# A nanobody against an S4 domain-containing protein

The surface covered by the nanobody joins short strands to a helical stretch, with exposed isoleucines lying among polar and charged side chains. It belongs to an RNA-binding S4 domain-containing protein from a Flavobacteriales bacterium. Nothing here was assayed: all structures and effects on binding are a model's predictions.

Target sequence: MRIDKFLWCVRLARTRSEATGFCSNGKVMIDDEIVKPSKMIYPNAVLKFKVNPIWRSFKIIEIPKSRVGAKLVNTLIIETTTQADLDLIHQIAQTNRENRSQGLKGRPTKKDRRDLDDWTN

Starting nanobody: EVQLVESGGGLVQPGGSLRLSCAASGYTFSDTTMGWYRQAPGKGREFVAAISPGGGSAYADSVKGRFTISRDNSKNTVYLQMNSLRAEDTAVYYCAAWRPGLNPEYYWGQGTQVTVSS

Modelled complex:
Amino acid sequence: MRIDKFLWCVRLARTRSEATGFCSNGKVMIDDEIVKPSKMIYPNAVLKFKVNPIWRSFKIIEIPKSRVGAKLVNTLIIETTTQADLDLIHQIAQTNRENRSQGLKGRPTKKDRRDLDDWTN
Amino acid sequence: EVQLVESGGGLVQPGGSLRLSCAASGYTFSDTTMGWYRQAPGKGREFVAAISPGGGSAYADSVKGRFTISRDNSKNTVYLQMNSLRAEDTAVYYCAAWRPGLNPEYYWGQGTQVTVSS
């Protein structure tokens, strides 16, 4: 599968055009190399995706046949970004807007349990 | 309430082996990617291994070929078989459950200490 299609399939991009744009703008690496939209990808590759000022890092587990629902994304890719970088982008998002925390602090709270209940249904 | 309980840590000599277990409850285990992370003193938490519901697995380069992740859905348990242990593998090992969705959200266990020393 081409990397630009894969980005769309795992919902890192909202559209195929946006996925192609991410590759063309140098926001995507495979195995630490910036890649063209046409780069073929395989399981066990390291995907990096630019979320300024950090690179989110993923290990590819499986290649889907088509775009998947949000609940299935984490069966295809595993976040391998360092906790320090995750904390940094969380801090920036918190500063830029008033949102609920997306991070879990080692165990669920009542709010986090509601999100988990969607998962357990 | 989601709970992840690690066990099987301990003190082992270089070249030795350990098997970590993580018992999970409070969610649909069979639909969830499970993983192991570790944190050495003075370092951030780092990825070790993960296993998808379909049995696909991924490893950090530093452990590939030495560590094996597996799961038993009938027991809601994930395992990490660690062989050929080195001093650099010394860390607290955390079980993780990846919450379904687009953002990187995990539930974590309390951790189990692995010490590799002569």
């Amino acid at each position: 599968m081409r990397i630009d299609k894969f980005l769309w399939c795992v919902r890192l991009a909202r559209t195929r055009s946006e996925a192609t744009g991410f590759c063309s703008n140098g926001k995507v690496m495979i195995d630490d190399e910036i890649v063209k939209p046409s780069k073929m990808i395989y399981p066990n590759a390291v995907l990096k995706f630019k979320v300024n000022p950090i690179w989110r890092s993923f290990k590819i587990i499986e290649i889907p046949k088509s775009r998947v629902g949000a609940k299935l994304v984490n069966t295809l890719i595993i976040e391998t970004t360092t906790q320090a970088d995750l904390d940094l982008i969380h801090q920036i998002a918190q500063t830029n807007r008033e949102n609920r925390s997306q991070g879990l602090k080692g165990r669920p709270t009542k709010k986090d349990r509601r999100d988990l209940d969607d998962w357990t249904n | 309430e989601v709970q992840l309980v690690e066990s099987g840590g301990g003190l082992v000599q270089p070249g030795g082996s350990l098997r970590l277990s993580c018992a999970a409850s409070g969610y649909t285990f069979s639909d969830t990617t499970m993983g192991w992370y570790r944190q050495a003193p003075g370092k951030g938490r780092e990825f070790v291994a993960a296993i998808s519901p379909g049995g696909g697995s991924a490893y950090a380069d530093s452990v590939k070929g030495r560590f094996t992740i597996s799961r038993d859905n009938s027991k809601n348990t994930v395992y990490l078989q660690m062989n050929s242990l080195r001093a650099e593998d010394t860390a607290v090992y955390y079980c993780a459950a990846w919450r379904p969705g687009l953002n990187p959200e995990y539930y974590w266990g309390q951790g189990t200490q692995v010490t590799v020393s002569s």

Numbering is sequential along each chain and follows no antibody scheme. Target residues are labelled as such; all others belong to the binder.

At the start, Thr33, Phe47, Ala50 and Trp98 gather around target Ile78. CDR2 lies against target Lys59, Ile61 and Thr75. Thr33, Trp98 and Arg99 hydrogen-bond to target Asn74, and parts of CDR1 and CDR3 rest on target Trp119. Each trial modifies the best design so far and is compared with it.

## 1. Ala50→Met/Tyr106→His

The modelled interface deteriorates, and the starting design stays. Ala50 originally sits against target Ile78, while Tyr106 grazes target Glu79. The variant cannot be placed reliably. Methionine may need more room than alanine's site offers, but either substitution could be responsible.

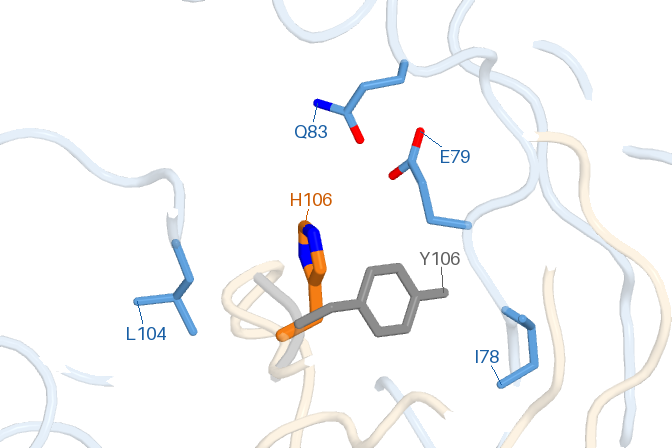
Tyr106→His, overlaid on the earlier pose near target Ile78 and Glu79, with the old side chain gray, the new one orange and target residues blue. Dashes in these pictures mark polar contacts in a single prediction; some don't hold up in repeat predictions, and the text doesn't count them.

## 2. Tyr59→Trp/Gly101→Asp

With this pair the modelled interface improves, and both are carried forward. The pose shifts. Where Tyr59 only brushed target Lys59, Trp59 makes backbone hydrogen bonds to target Asn44 and Lys59 and lays its larger ring against that asparagine. Ser57 also bonds to target Asn44, and Phe47 reaches target Lys59.

Asp101 has no steady partner, giving up glycine's backbone bond to target Ala70. The new contacts suggest a gain around CDR2, although neither substitution is tested alone.

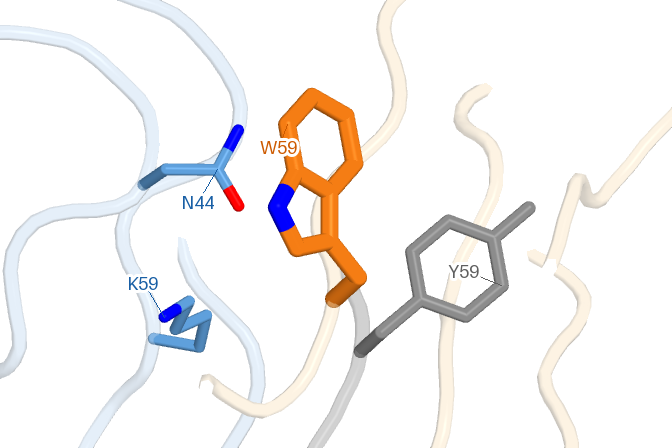
Tyr59→Trp beside target Asn44 and Lys59.

## 3. Pro100→Gly

The modelled interface is essentially unchanged, so proline stays. Both residues merely skim target Lys71 and Asn74, leaving little packing to lose in this CDR3 arrangement. The pose moves and Arg99 gains a backbone bond to target Asn74, without net benefit.

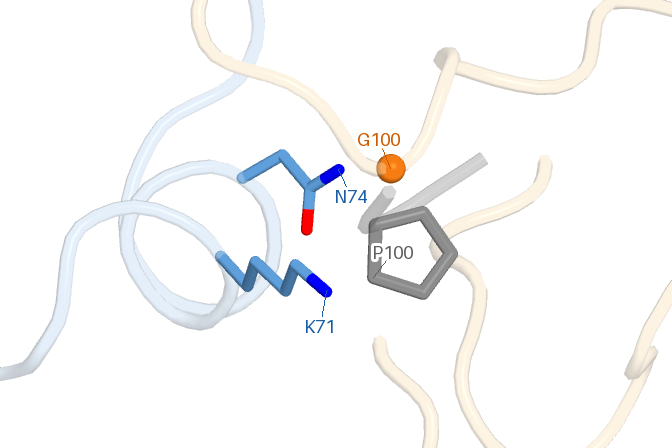
Pro100→Gly near target Lys71 and Asn74.

## 4. Gly56→Tyr/Trp98→Asn

The modelled interface deteriorates sharply, and the pair is dropped. Gly56 lies lightly against target Ile61 and Glu62, and Trp98 covers target Asn74; the variant has no dependable pose. Tyrosine could crowd CDR2, or the small, polar asparagine could remove useful nonpolar surface from CDR3.

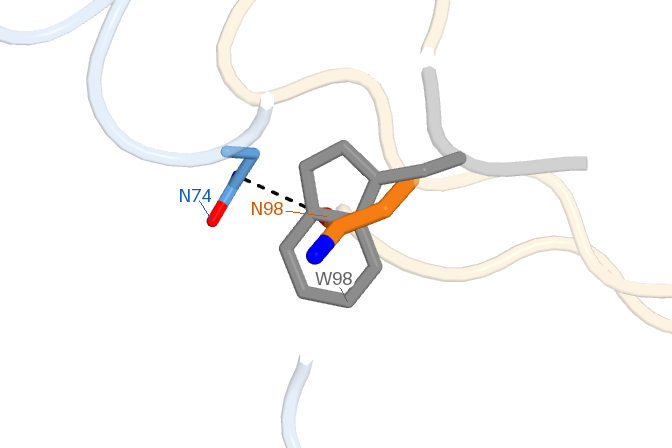
Trp98→Asn beside target Asn74.

## 5. Ala58→Leu

This single substitution makes the modelled interface deteriorate severely, and alanine is retained. Its methyl group fits against target Lys59 and Ile61, whereas with leucine no convincing complex emerges. Both side chains are nonpolar, so size is the likely problem: a bulkier group may hold CDR2 away from the target strand.

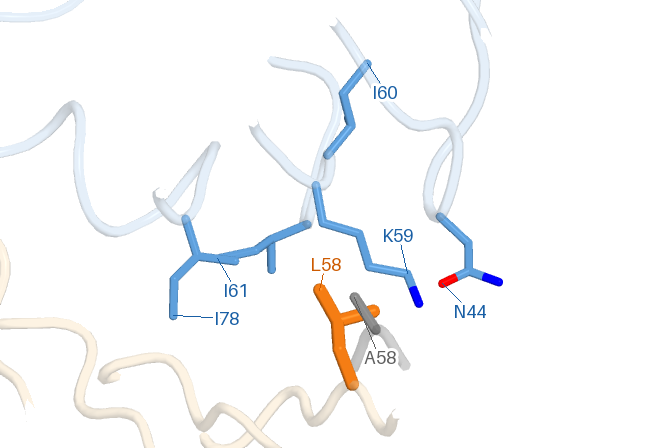
Ala58→Leu among target Asn44, Lys59, Ile61 and Ile78.

## 6. Thr33→Tyr/Trp98→Gln

A large deterioration of the modelled interface rules out this pair. Thr33 does two jobs, hydrogen-bonding to the backbone of target Asn74 and touching target Ile78. Tyrosine would put its hydroxyl much farther out, while glutamine replaces the ring that covers target Asn74 with a polar chain. With the variant's placement uncertain, their effects cannot be separated.

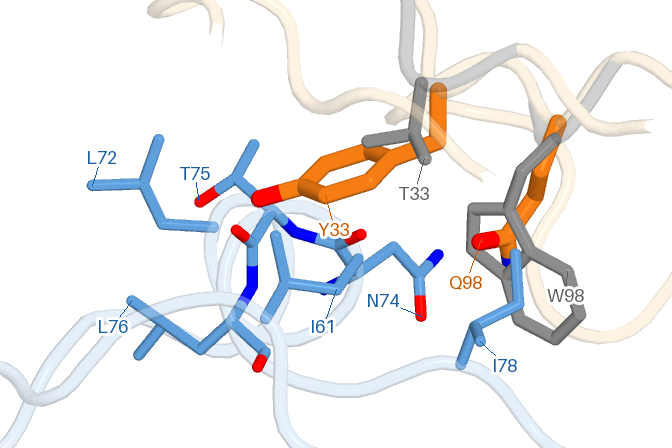
Thr33→Tyr/Trp98→Gln, overlaid on the earlier pose near target Asn74, Thr75 and Ile78.

## 7. Ala58→Met/Pro100→Leu

The modelled interface deteriorates greatly, leaving no trustworthy pose, and neither substitution is kept. Methionine, like leucine, adds bulk where Ala58 meets target Lys59 and Ile61, which fits the idea of a tight site. Replacing Pro100, at the edge of target Lys71 and Asn74, may also contribute.

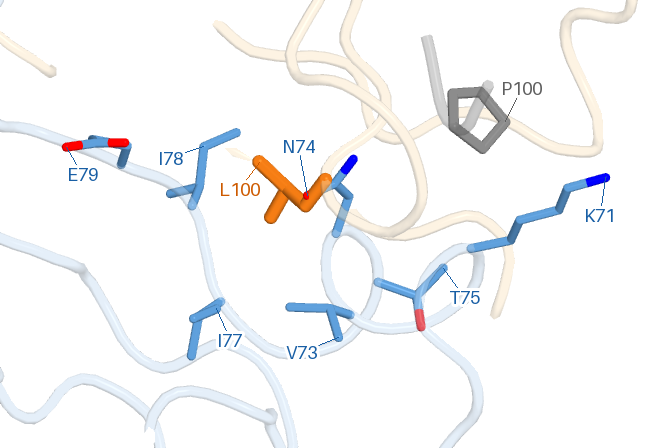
Pro100→Leu, overlaid on the earlier pose near target Lys71, Val73 and Asn74.

## 8. Trp59→Tyr/Tyr106→Ser

Here the modelled interface deteriorates, so both original rings remain. Tyr59 preserves the backbone bonds to target Asn44 and Lys59, showing that these do not require tryptophan. However, the packing against target Asn44 disappears, as does Ser57's bond to it. Ser106 also loses tyrosine's contact with target Ile78. Reduced coverage at either site could explain the result.

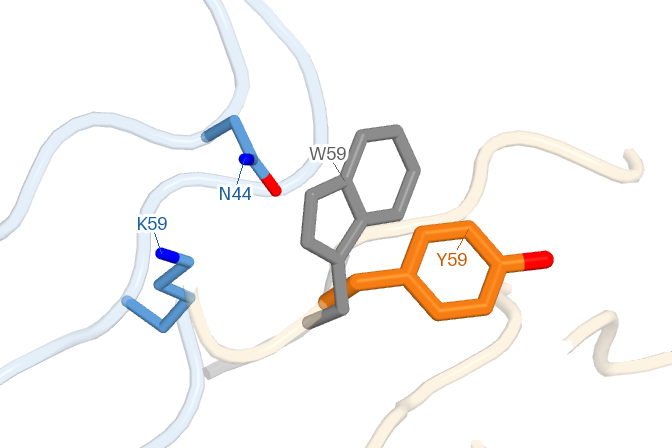
Trp59→Tyr beside target Asn44 and Lys59.

## 9. Thr33→His/Tyr106→Trp

The variant is discarded because the modelled interface deteriorates markedly. Both substitutions enlarge residues touching target Ile78, and histidine removes the threonine hydroxyl that bonds to the backbone of target Asn74. Crowding is plausible, but there is no reliable pose to confirm it.

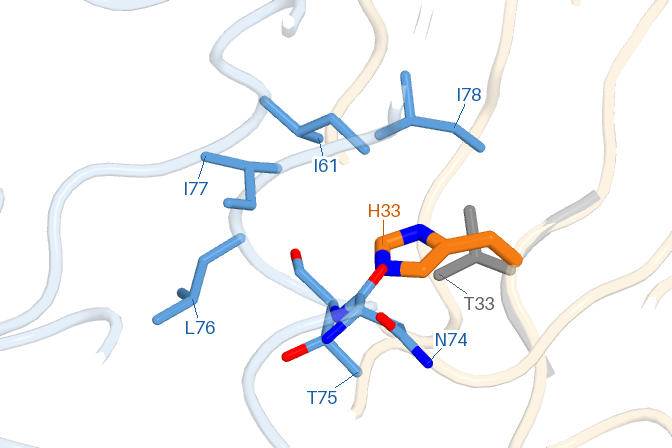
Thr33→His, overlaid on the earlier pose near target Ile61, Asn74 and Ile78.

## 10. Trp98→Ile

The modelled interface improves, and Ile98 joins the best design so far. Isoleucine keeps tryptophan's contact with target Asn74 and adds one with target Ile78. A compact, branched hydrocarbon seems to suit this spot, consistent with the poorer showing of the variants carrying asparagine or glutamine.

Elsewhere, Val2, Tyr27 and Thr28 engage target Trp119, while Tyr37 loses its bond to the backbone of target Glu79.

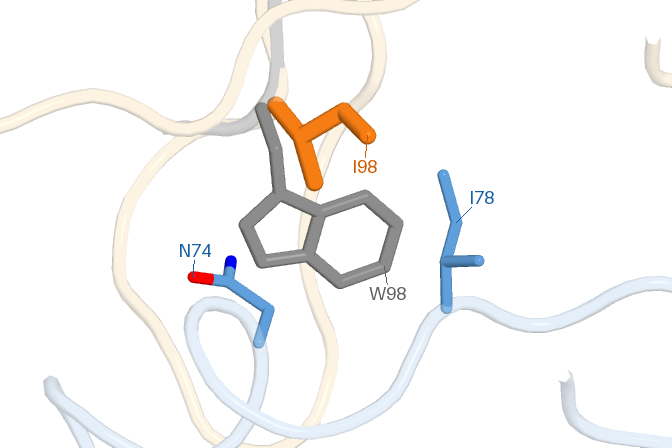
Trp98→Ile beside target Asn74 and Ile78, with the earlier binder overlaid on the new pose.

## 11. Tyr106→Val

On this substitution the modelled interface deteriorates, and tyrosine stays. Tyr106 makes only glancing contact with target Ile78 and Glu79, and valine makes no steady contact. Val2, Tyr27 and Thr28 also release target Trp119. The ring may help shape CDR3, since its slight direct contact hardly explains the loss.

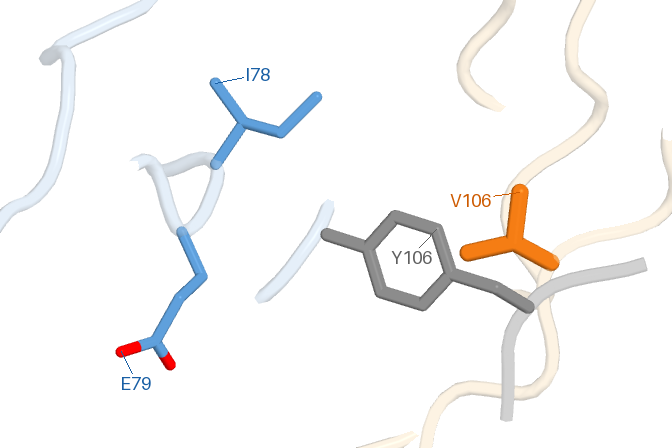
Tyr106→Val near target Ile78 and Glu79.

## 12. Pro100→Gly/Asp101→Leu

The modelled interface deteriorates steeply, and the pair is set aside. Asp101 only skirted target Ala70, Lys71 and Asn74; in a shifted pose, Leu101 meets target Val73 and bonds through its backbone to target Arg56. Gly100 loses proline's contacts with target Lys71 and Trp119, and Val2, Tyr27 and Thr28 also leave that tryptophan. The new hydrophobic contact may come at the cost of a poorer overall fit.

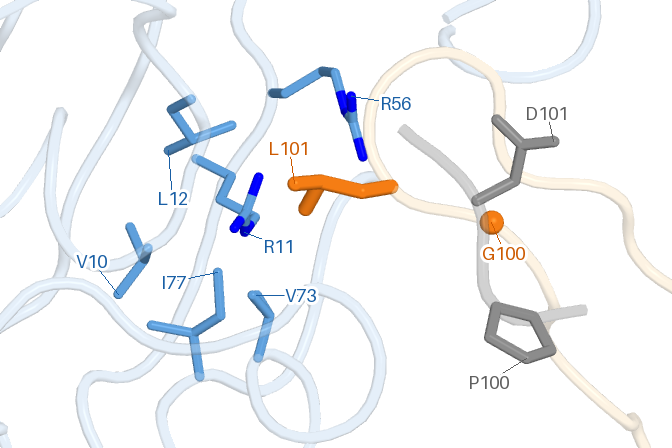
Pro100→Gly/Asp101→Leu near target Arg11, Arg56 and Val73, with the earlier binder overlaid on the new pose.

## 13. Gly55→His/Pro100→Glu

Neither substitution is adopted, as the modelled interface deteriorates. His55, like glycine, scarcely reaches target Glu62. Glu100 trades proline's packing on target Lys71 and Trp119 for a backbone bond to target Asn74, and its charge finds no salt bridge. The contacts from Val2, Tyr27 and Thr28 to target Trp119 go too. Neither new side chain appears to offer anything in return.

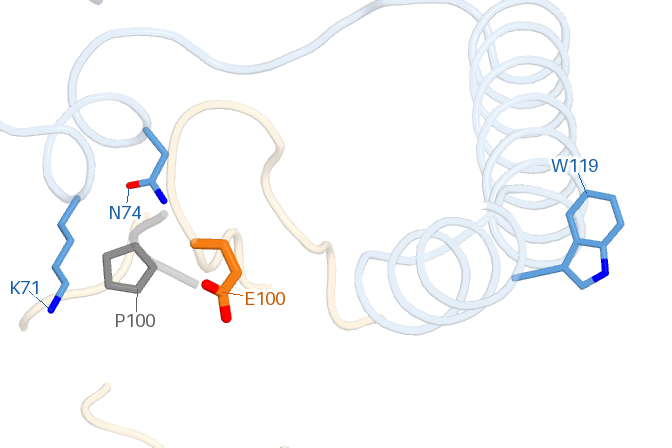
Pro100→Glu near target Lys71, Asn74 and Trp119.

## 14. Pro100→Gly

With Ile98 now in place, the modelled interface improves, and Gly100 is carried forward. Proline's packing on target Lys71 and Trp119 gives way to a backbone bond to target Asn74. Asp101 settles against target Ala70, while Leu102 touches target Leu12 and bonds to target Arg56. Glycine's flexibility may let CDR3 reseat, a benefit that depends on context, given trial 3.

Val2, Tyr27 and Thr28 again leave target Trp119, so those contacts are dispensable. The comparison also implicates Leu101 in the outcome of trial 12.

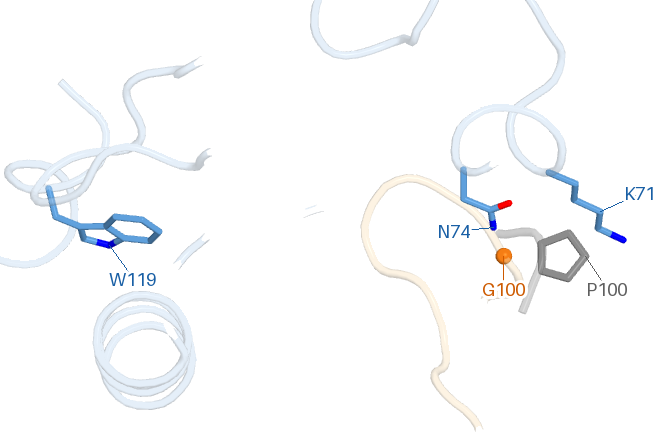
Pro100→Gly near target Lys71, Asn74 and Trp119.

## 15. Gly54→Ser/Asn103→Pro

Together these improve the modelled interface, and both are kept. Gly54 hardly touched target Glu62, but Ser54 hydrogen-bonds to it, a hydroxyl being a natural partner for a carboxylate.

Pro103 gives up asparagine's faint contact with target Arg56 and may instead act by stiffening CDR3. Asp101 now meets target Lys71, Pro104 meets target Asn74, and Leu102 exchanges target Leu12 and Arg56 for target Ala70. Either substitution could supply the gain.

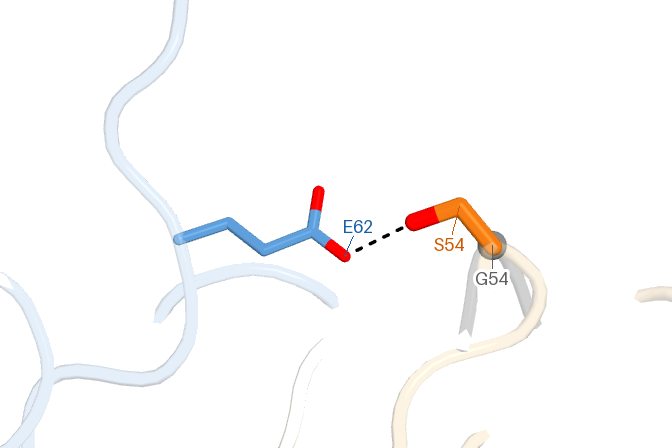
Gly54→Ser beside target Glu62.

## 16. Ser52→Pro/Tyr106→Ser

The modelled interface deteriorates, and the pair is rejected. Pro52 packs against target Ile61 and Thr75 but cannot reproduce serine's hydrogen bond to target Glu62, and Gly56 loses its bond to that glutamate too. Ser106 drops tyrosine's light contacts, while Asp101 and Leu102 leave target Lys71 and Arg11, respectively. Lost polar pairing and the missing ring are both plausible causes.

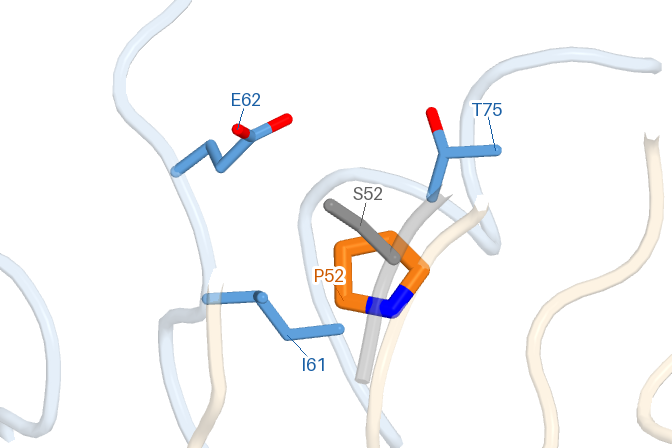
Ser52→Pro near target Ile61, Glu62 and Thr75.

## What this target wants from a binder

The best design overall comes from trial 15 and carries Gly54→Ser/Tyr59→Trp/Trp98→Ile/Pro100→Gly/Gly101→Asp/Asn103→Pro. Its modelled interface is greatly improved over the start and is predicted with confidence.

Final nanobody: EVQLVESGGGLVQPGGSLRLSCAASGYTFSDTTMGWYRQAPGKGREFVAAISPSGGSAWADSVKGRFTISRDNSKNTVYLQMNSLRAEDTAVYYCAAIRGDLPPEYYWGQGTQVTVSS

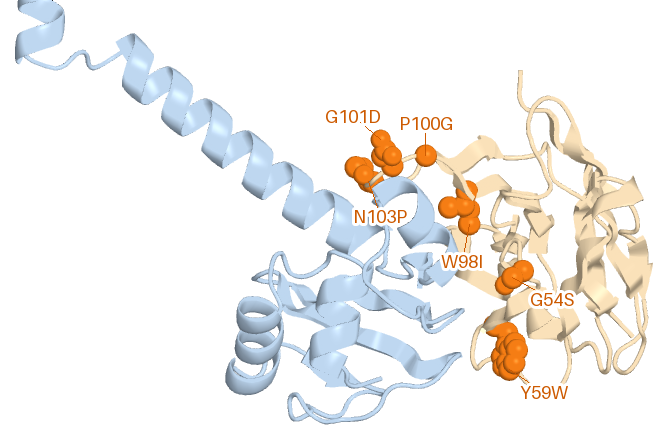
The final complex, with the target pale blue, the binder pale orange and side chains that differ from the start as orange spheres.

Along the target's strands and adjoining loops, the predictions favor close packing with well-placed hydrogen bonds. Phe47 and Ala50 cover target Ile78, and the small Ala58 fits against target Ile61. Hydroxyls at positions 52 and 54, with the Gly56 backbone, serve target Glu62. Trp59 supplies a broad ring for target Asn44, and Asp61 forms a salt bridge with target Lys59.

On the helical side, they favor surrounding target Asn74 with a short hydrogen-bonding Thr33, a branched nonpolar Ile98, a flexible Gly100 and Pro104. Asp101 rests on target Lys71, and the hydrophobic Leu102 lies against target Arg11, Ala70 and Val73.

The clearest changes to avoid are added bulk at position 58, valine in place of Tyr106, and leucine at 101 beside Gly100. Paired substitutions also caution against rings at 33, polar amides at 98, proline at 52 and other replacements of Tyr106. Contact with target Trp119 appears optional, and the final design does without it.